# Mutating a minibinder against a NusG-like protein

The target is a NusG-like N-terminal domain-containing protein from Gammaproteobacteria.

Target sequence: MQSSHTYYQDDRSTALTDATERPLGWHVLWTRSNSEQLVKEQLVAKDYEVFLPMNKQWSMNNSRTRRPPIRSVPMFRGYLFLRHRIDRTAFLDISNTKGLVHILGARWDRLAQVPDEELASIKRAEESHEPLLPYPYLKVGSRVRITRGTLTNAKGILVRTELAKGLLVISVDLLQRSVAVKVNCADVAPV

Starting binder: METIEEKMKRIKDLMIEIGLDPSELKIKYNGDGYTFSFTRKPGSKMIYILYFLQKAREILEEEEE

Modelled complex:
């Protein structure tokens, strides 16, 4: 028996019912490498409601055009979302999808769910073409560390964000001065 | 060469950074990839959990060169 993770458990043991109907909700599907679209297509063909959020990435090397080159990649590599009342029959049907590894959760009757508000935030981020920050507790004034490039392991303070460009502006203390540097938001982590 | 112990430390440090509890982390390989079992704090957002799963899998699948 395989499990992706165990969610917080309370003393009610999830309040799963012996009732006739499972709740409608968003669930997370884990796929094999580069199988996100393959899984989506199969499930859509079976009339499942599926959402595969994509990131668009900009070229930061040369601004020779008014629009940067756009490359579309899954926002969460190896994951996509499915909205359904997943009972045992649906669980087996979905699990039979080629390229699918697992439906996140402890068991078919204790599957992980994504709150509607979190799904809506992901949809808004995809529609706006702005990257989601992977560290929601980062804010202006947070201490951060640069994880790639010539300043790898340098520590600094987040001064501002330029999220439309995918950049963070970080004040880094070098010797006896502070220098503001622009770094890709993917190359920054909290201290 | 990074050892499995070093990779495990990186994964647990990541859990701490994003507010997950590493004390009961279990990792299994199932032939298709790594599965993770852990207890999360109340109020943890799924976005952080997916970020963790994605990065932890990447760490474990890094090739040693």
């Amino acid at each position: 028996m395989q499990s992706s993770h165990t969610y917080y458990q309370d003393d009610r043991s999830t309040a799963l019912t012996d009732a006739t109907e499972r709740p409608l909700g968003w669930h997370v599907l884990w796929t094999r490498s580069n199988s996100e679209q393959l899984v989506k297509e199969q499930l859509v063909a079976k009339d499942y409601e599926v959402f595969l959020p994509m990131n668009k990435q900009w070229s930061m090397n040369n601004s020779r055009t008014r629009r940067p080159p756009i490359r579309s990649v899954p926002m969460f590599r190896g994951y996509l979302f499915l909205r359904h009342r997943i009972d045992r029959t649906a669980f087996l049907d979905i699990s039979n999808t080629k390229g699918l590894v697992h439906i996140l959760g402890a068991r078919w009757d204790r599957l992980a769910q994504v709150p509607d508000e979190e799904l809506a935030s992901i949809k808004r981020a995809e529609e706006s073409h702005e990257p989601l920050l992977p560290y929601p507790y980062l804010k202006v004034g947070s201490r951060v560390r640069i994880t790639r490039g010539t300043l790898t392991n340098a520590k600094g303070i987040l001064v501002r964000t330029e999220l439309a460009k995918g950049l963070l502006v970080i004040s880094v203390d070098l010797l006896q001065r502070s220098v503001a540097v622009k770094v890709n938001c993917a190359d920054v982590a909290p201290v | 060469m990074e050892t499995i112990e070093e990779k495990m430390k990186r994964i647990k440090d990541l859990m701490i950074e994003i507010g997950l509890d590493p004390s009961e982390l279990k990792i299994k390989y199932n032939g298709d990839g790594y599965t993770f079992s852990f207890t999360r704090k109340p109020g943890s957002k799924m976005i952080y959990i997916l970020y963790f799963l994605q990065k932890a899998r990447e760490i474990l699948e890094e090739e040693e060169e």

Structures and outcomes alike are computed rather than measured, with each mutation's effect inferred from a predicted interface.

## The binder's loop, second strand and second helix

What happens when the binder's neighbouring loop residues change, Asp32 to Glu and Gly33 to Phe? The candidate underperforms the starting design in silico and is dropped. Asp32 had formed a salt bridge with the target's Arg32. Glutamate keeps the charge, but no reliable pose emerges to explain the loss.

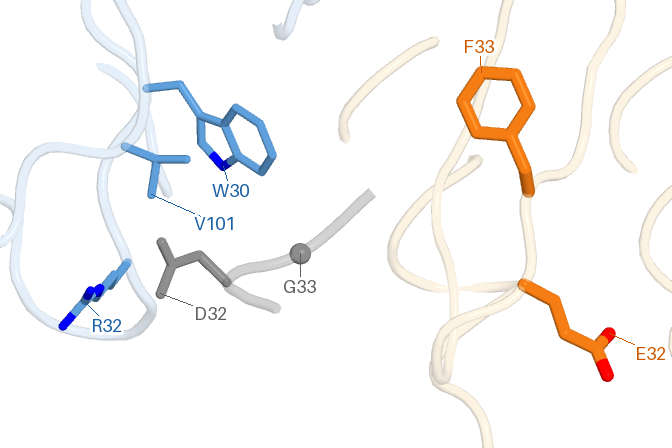
Asp32 to Glu and Gly33 to Phe, overlaid on the earlier pose near target Trp30, Arg32 and Val101, with old side chains gray, new ones orange and target residues blue. Each close-up shows one of several predicted models, with close polar atoms joined by dashes; the text follows the consensus of the predictions, so the two can differ.

Suppose Gly33 to Phe comes with Ile4 to Met in the first helix instead? This candidate outperforms the start and becomes the parent, the design that receives further mutations. Glycine only grazed the target's Trp30, whereas in a shifted pose the ring rests against target Arg32 and Val101. Position 4 makes no lasting contact, so the added packing is the likelier cause.

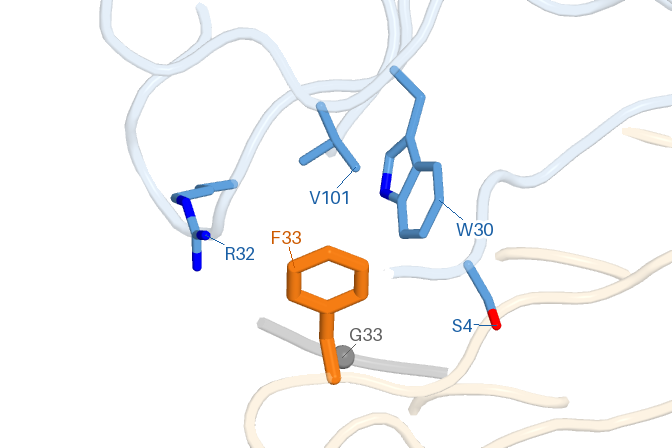
Gly33 to Phe near target Trp30, Arg32 and Val101, with the old binder overlaid on the new pose.

How about Asn30 to Tyr in a loop, with Leu50 to Lys in the second helix? The candidate underperforms badly, with no dependable pose. Asn30 had no steady contact, but Leu50 sat among the target's Val28, Phe76, Tyr79 and Phe81, a greasy pocket where a charge would probably be costly.

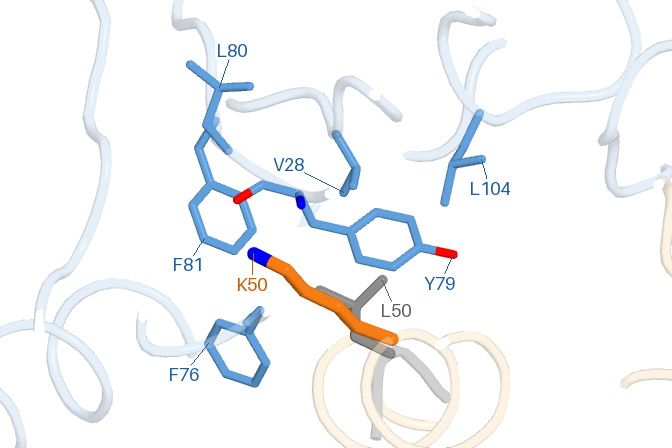
Leu50 to Lys, overlaid on the earlier pose among target Val28, Phe76, Tyr79 and Phe81.

What comes of Thr35 to Phe and Phe36 to Ile in the second strand? Together they outperform the parent and are carried forward. Position 35 moves from the target's Trp30 to its Gln2 and Ser3, while position 36 loses a backbone hydrogen bond to target Thr6. The pose shifts, breaking the binder's Asp32 salt bridge and bringing its Gln54 against target Phe76. Neither mutation can be credited alone.

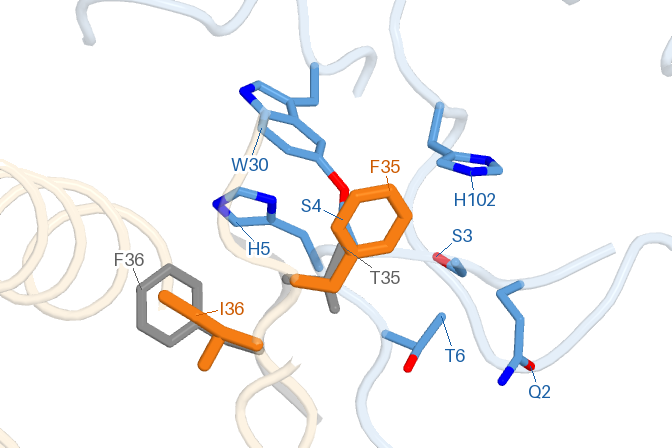
Thr35 to Phe and Phe36 to Ile near target Gln2, Ser3, Thr6 and Trp30.

Now take Lys28 to Arg in the first strand, Ile36 to Lys, and Tyr51 to Lys in the second helix: what follows? The candidate underperforms by a wide margin and yields no trustworthy pose. Lys28 and Ile36 only brushed the target's N-terminal tail, while Tyr51 lay against its Pro136. Lysine may suit the strand poorly, but the contacts cannot settle this.

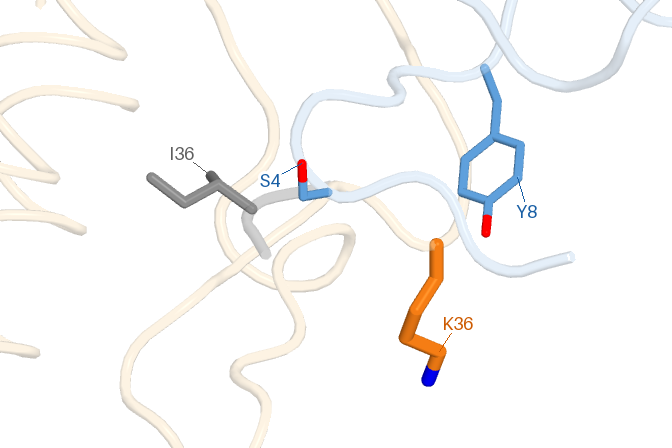
Ile36 to Lys, overlaid on the earlier pose near target Ser4 and Tyr8.

What about Phe35 to Gln, with Tyr48 to Met in the second helix? This pair also falls far short of the parent. Gln35 only skims the target's His5, and Met48 gives up the contact with target Pro136. As the pose shifts, the binder's Phe33 leaves target Trp30 and Arg32, so the loss may extend beyond the two replaced rings.

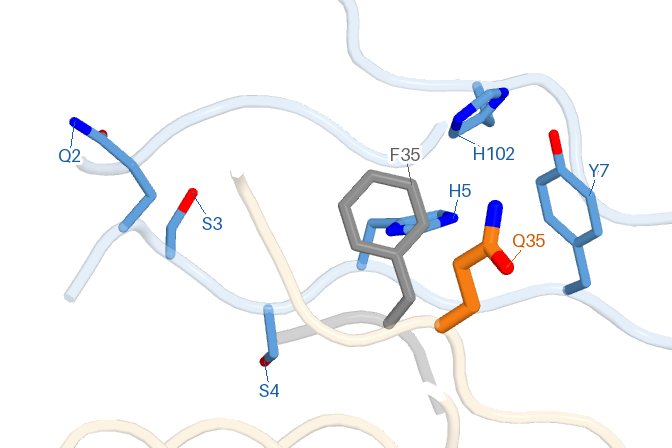
Phe35 to Gln near target Gln2, Ser3 and His5.

## Around the target's Trp30 and Val114

How does the binder respond to Lys28 to Ile and Phe33 to Trp? It underperforms in silico. Tryptophan touches the same target residues as phenylalanine, Trp30, Arg32 and Val101, and Ile28 loses only a faint contact. The pose moves, but the contacts offer no clear explanation.

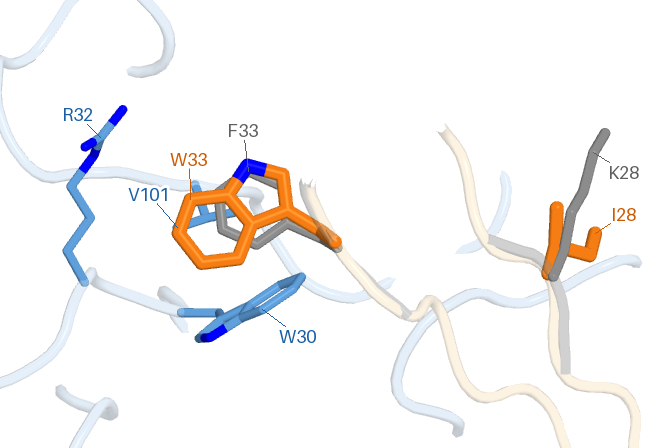
Phe33 to Trp and Lys28 to Ile, with target Trp30, Arg32 and Val101 and the old binder overlaid on the new pose.

And Phe33 to Gly, alongside Thr39 to Pro in the loop after the strand? The candidate underperforms heavily. Glycine leaves the target's Trp30, Arg32 and Val101, and proline loses a light touch on target Tyr8. Position 33 seems to need a side chain, though proline's rigid backbone could also contribute.

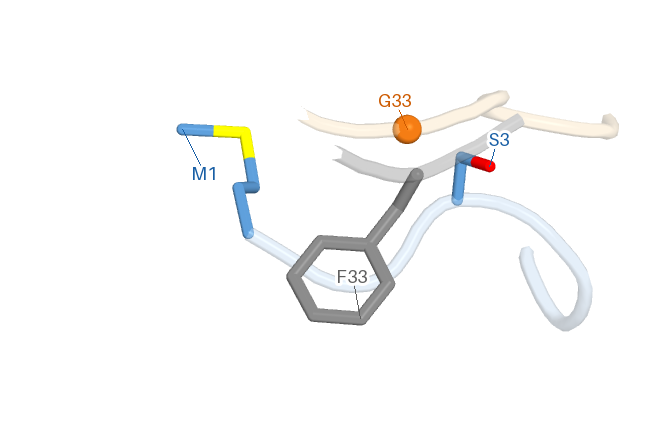
Phe33 to Gly near target Met1 and Ser3, with the old binder overlaid on the new pose.

Where do Ser37 to Gln in the strand and Met46 to Gln in the second helix lead? To a candidate that underperforms. Gln37 loses serine's marginal contacts with the target's tail. Gln46 keeps the backbone hydrogen bond to target Glu118 and still touches Val114, but no longer Val28. A polar amide probably serves these valines less well than methionine.

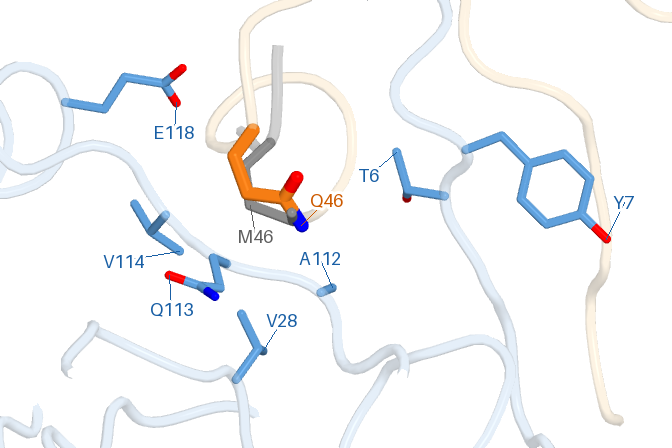
Met46 to Gln near target Val28, Val114 and Glu118.

What if Glu17 to Phe in the first helix joins Phe38 to Asp in the loop and Leu53 to Ile in the second helix? The trio underperforms severely. Phe17, where glutamate hardly reached the target, now meets its Tyr135, Leu138 and Pro190. However, Asp38 makes no steady contact, Ile53 keeps target Tyr79 but loses His5, and the shifted binder pulls Phe33 off its patch. The new contacts seem not to repay those lost.

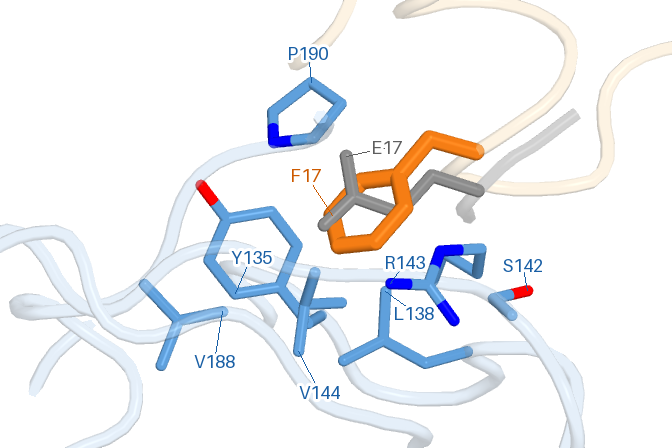
Glu17 to Phe near target Tyr135, Leu138 and Pro190, with the old binder overlaid on the new pose.

What do Phe33 to His and Tyr51 to Lys do? The candidate runs level with the parent, which stays. Histidine keeps all three of the ring's partners and adds a hydrogen bond to the target's Arg32, and the binder's Asp32 regains its salt bridge. Lys51 trades target Pro136 for Phe76, so lysine here can be tolerated, at least in this pairing.

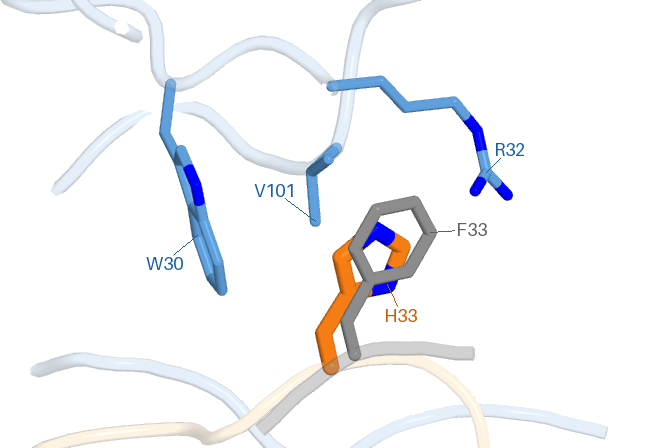
Phe33 to His beside target Trp30, Arg32 and Val101.

How do Phe35 to Asp and Phe38 to Tyr compare with the parent? They underperform it by far. Tyr38 leans more fully on the target's Tyr7, but Asp35 exchanges target Gln2 and Ser3 for Ser4, and the binder loses touch with target Leu132 and Pro136. As with glutamine, a polar residue seems a poor substitute for the ring at 35.

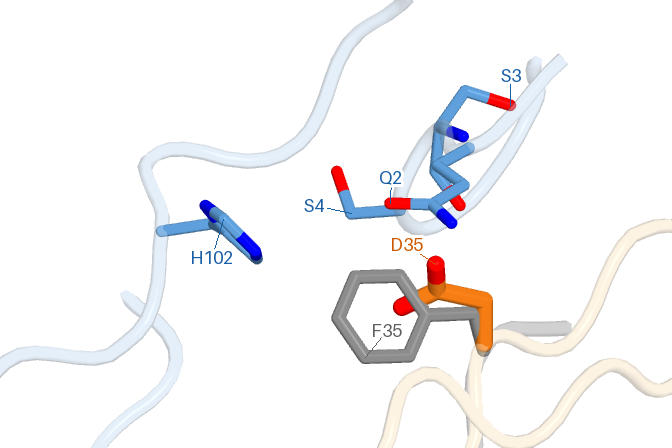
Phe35 to Asp near target Gln2, Ser3 and Ser4.

Next, what is the effect of Phe33 to Gln with Tyr48 to Arg? The candidate ties with the parent and is not adopted. Gln33 still covers the target's Trp30 and Val101, and the binder's Asp32 salt bridge returns, while Arg48 lets go of target Pro136. Apparently neither position strictly requires a ring.

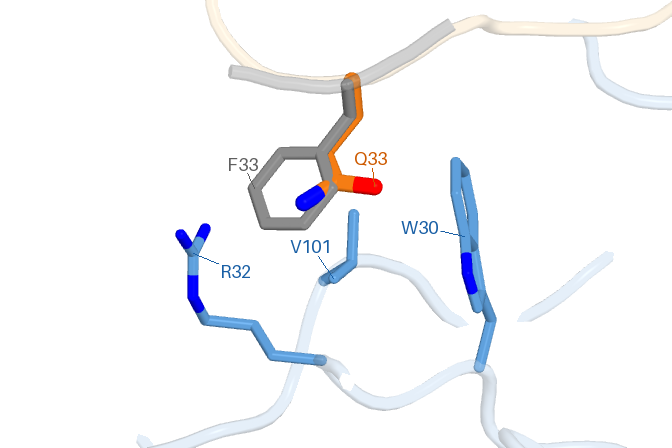
Phe33 to Gln beside target Trp30, Arg32 and Val101.

What happens with Tyr34 to Phe in the strand, Ser37 to Gln and Met46 to Asn? The candidate underperforms sharply. Phe34 stays peripheral, and Gln37 reaches the target's Tyr8. Asn46 adds a hydrogen bond to target Glu118 but, like glutamine, loses Val28. Hydrophobic reach may matter more here, although both candidates also carry Gln37.

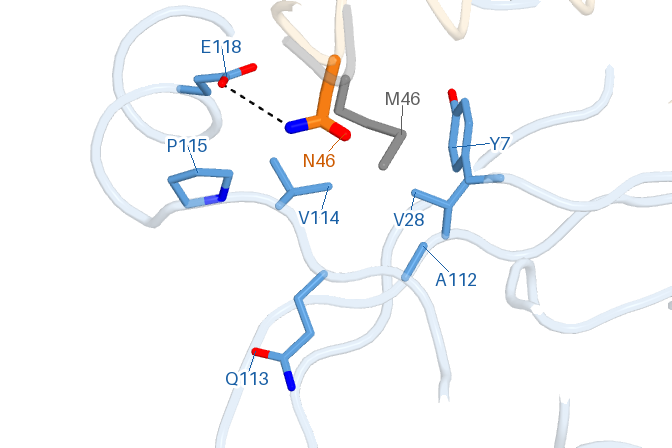
Met46 to Asn near target Val28, Val114 and Glu118.

## The target's aromatic pocket and its rim

How does the binder fare with Phe35 to Leu, Phe38 to Leu and Leu50 to Phe? It underperforms greatly, and no convincing pose is found. Two rings near the target's tail are gone, and a new one replaces the leucine in the pocket. Phenylalanine may be too bulky there, but any of the three could be responsible.

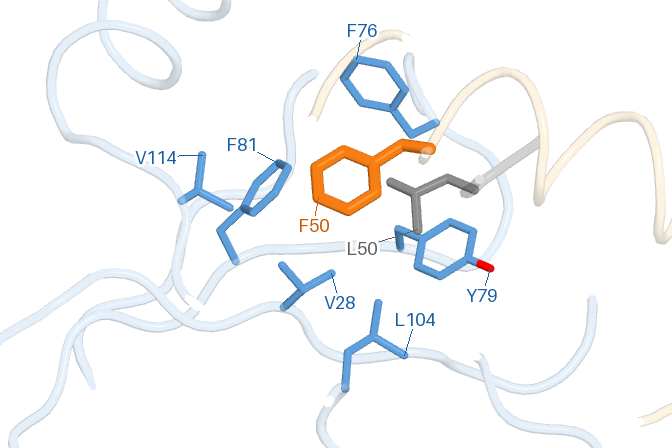
Leu50 to Phe among target Val28, Phe76, Tyr79 and Phe81.

What of Leu50 to Asp with Leu53 to Phe? Again the candidate trails far behind, without a reliable pose. Both leucines had pressed against the target's Tyr79. Aspartate would be costly to bury among aromatic rings, and a larger residue at 53 might crowd the same surface.

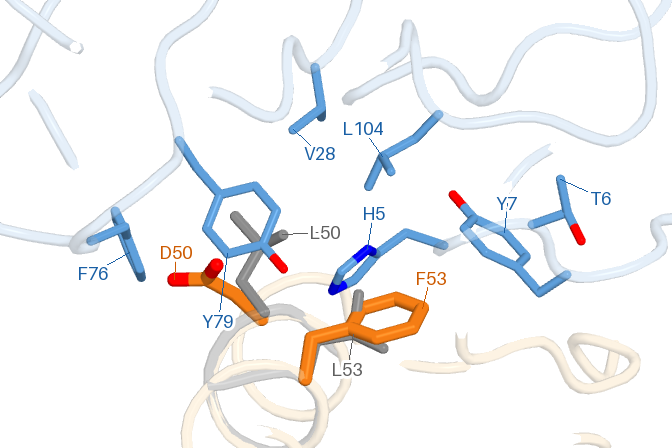
Leu50 to Asp and Leu53 to Phe, overlaid on the earlier pose near target Val28, Phe76 and Tyr79.

Consider Ile47 to Ser, Tyr51 to Phe and Glu58 to Asp, all in the second helix: how do they do? The candidate outperforms the parent in silico and replaces it. Ser47 keeps the target's Phe76 but loses Leu132, and Phe51 only grazes target Pro136. Asp58 forms a salt bridge with target Arg77, which Glu58 made in the starting design but not in the parent. That pairing plausibly helps, though it is not tested alone.

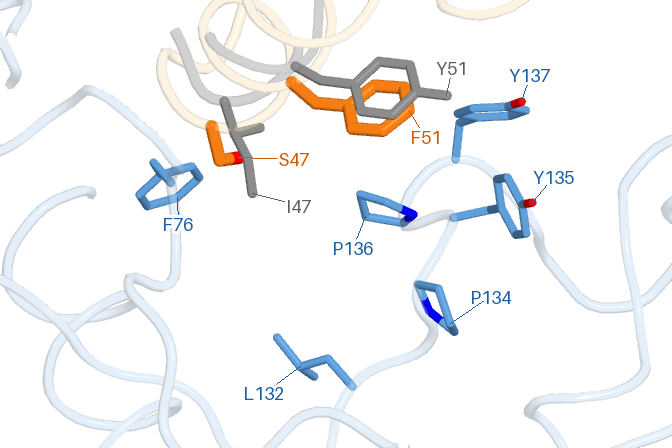
Ile47 to Ser and Tyr51 to Phe near target Phe76, Leu132 and Pro136.

What results from Gln54 to Met and Arg57 to Tyr on the same helix? The candidate underperforms and is set aside. Both positions keep their packing, but Met54 loses glutamine's hydrogen bond to the backbone of the target's Arg77, and Tyr57 loses arginine's to target Tyr79. The pocket's rim seems to reward hydrogen bond donors placed to reach those partners.

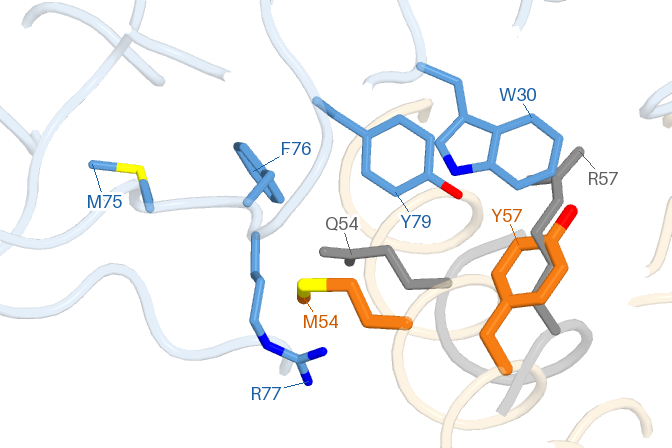
Gln54 to Met and Arg57 to Tyr near target Trp30, Phe76, Arg77 and Tyr79.

## What the target wants

The best design carries Ile4 to Met, Gly33 to Phe, Thr35 to Phe, Phe36 to Ile, Ile47 to Ser, Tyr51 to Phe and Glu58 to Asp. In silico it far outperforms the start, with a confidently predicted interface.

Final binder: METMEEKMKRIKDLMIEIGLDPSELKIKYNGDFYFISFTRKPGSKMSYILFFLQKARDILEEEEE

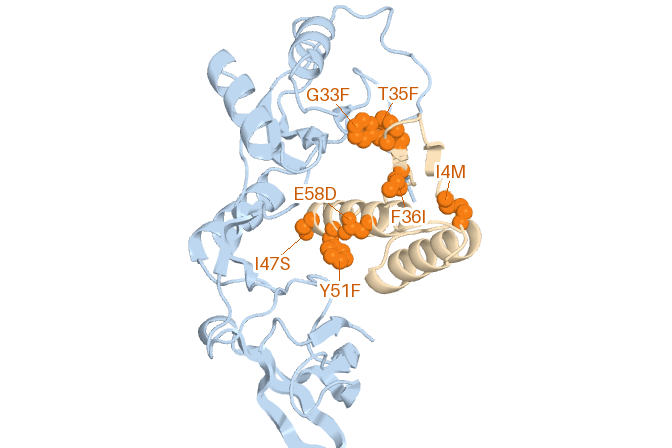
The final complex, with the target pale blue, the binder pale orange and side chains that differ from the start as orange spheres.

Since every candidate combines mutations, preferences at single positions are inferences. The predictions favor a hydrophobic centre, with binder Leu50 among the target's Val28, Phe76, Tyr79 and Phe81, Leu53 on target Tyr79, and Met46 across target Val28 and Val114.

Beside this centre, they favor phenylalanine at binder position 35, which ends up against target Trp30 and His102. Position 33 wants a side chain covering target Trp30 and Val101, whether phenylalanine, histidine or glutamine. At the rim, the binder's Gln54 and Arg57 supply hydrogen bonds, while its Asp58 and Arg40 pair with target Arg77 and Glu118, respectively.

The predictions argue against charge or extra bulk at binder position 50, amides at 46, glycine or tryptophan at 33, losing the ring at 35, and trading the rim's hydrogen bonds for packing alone.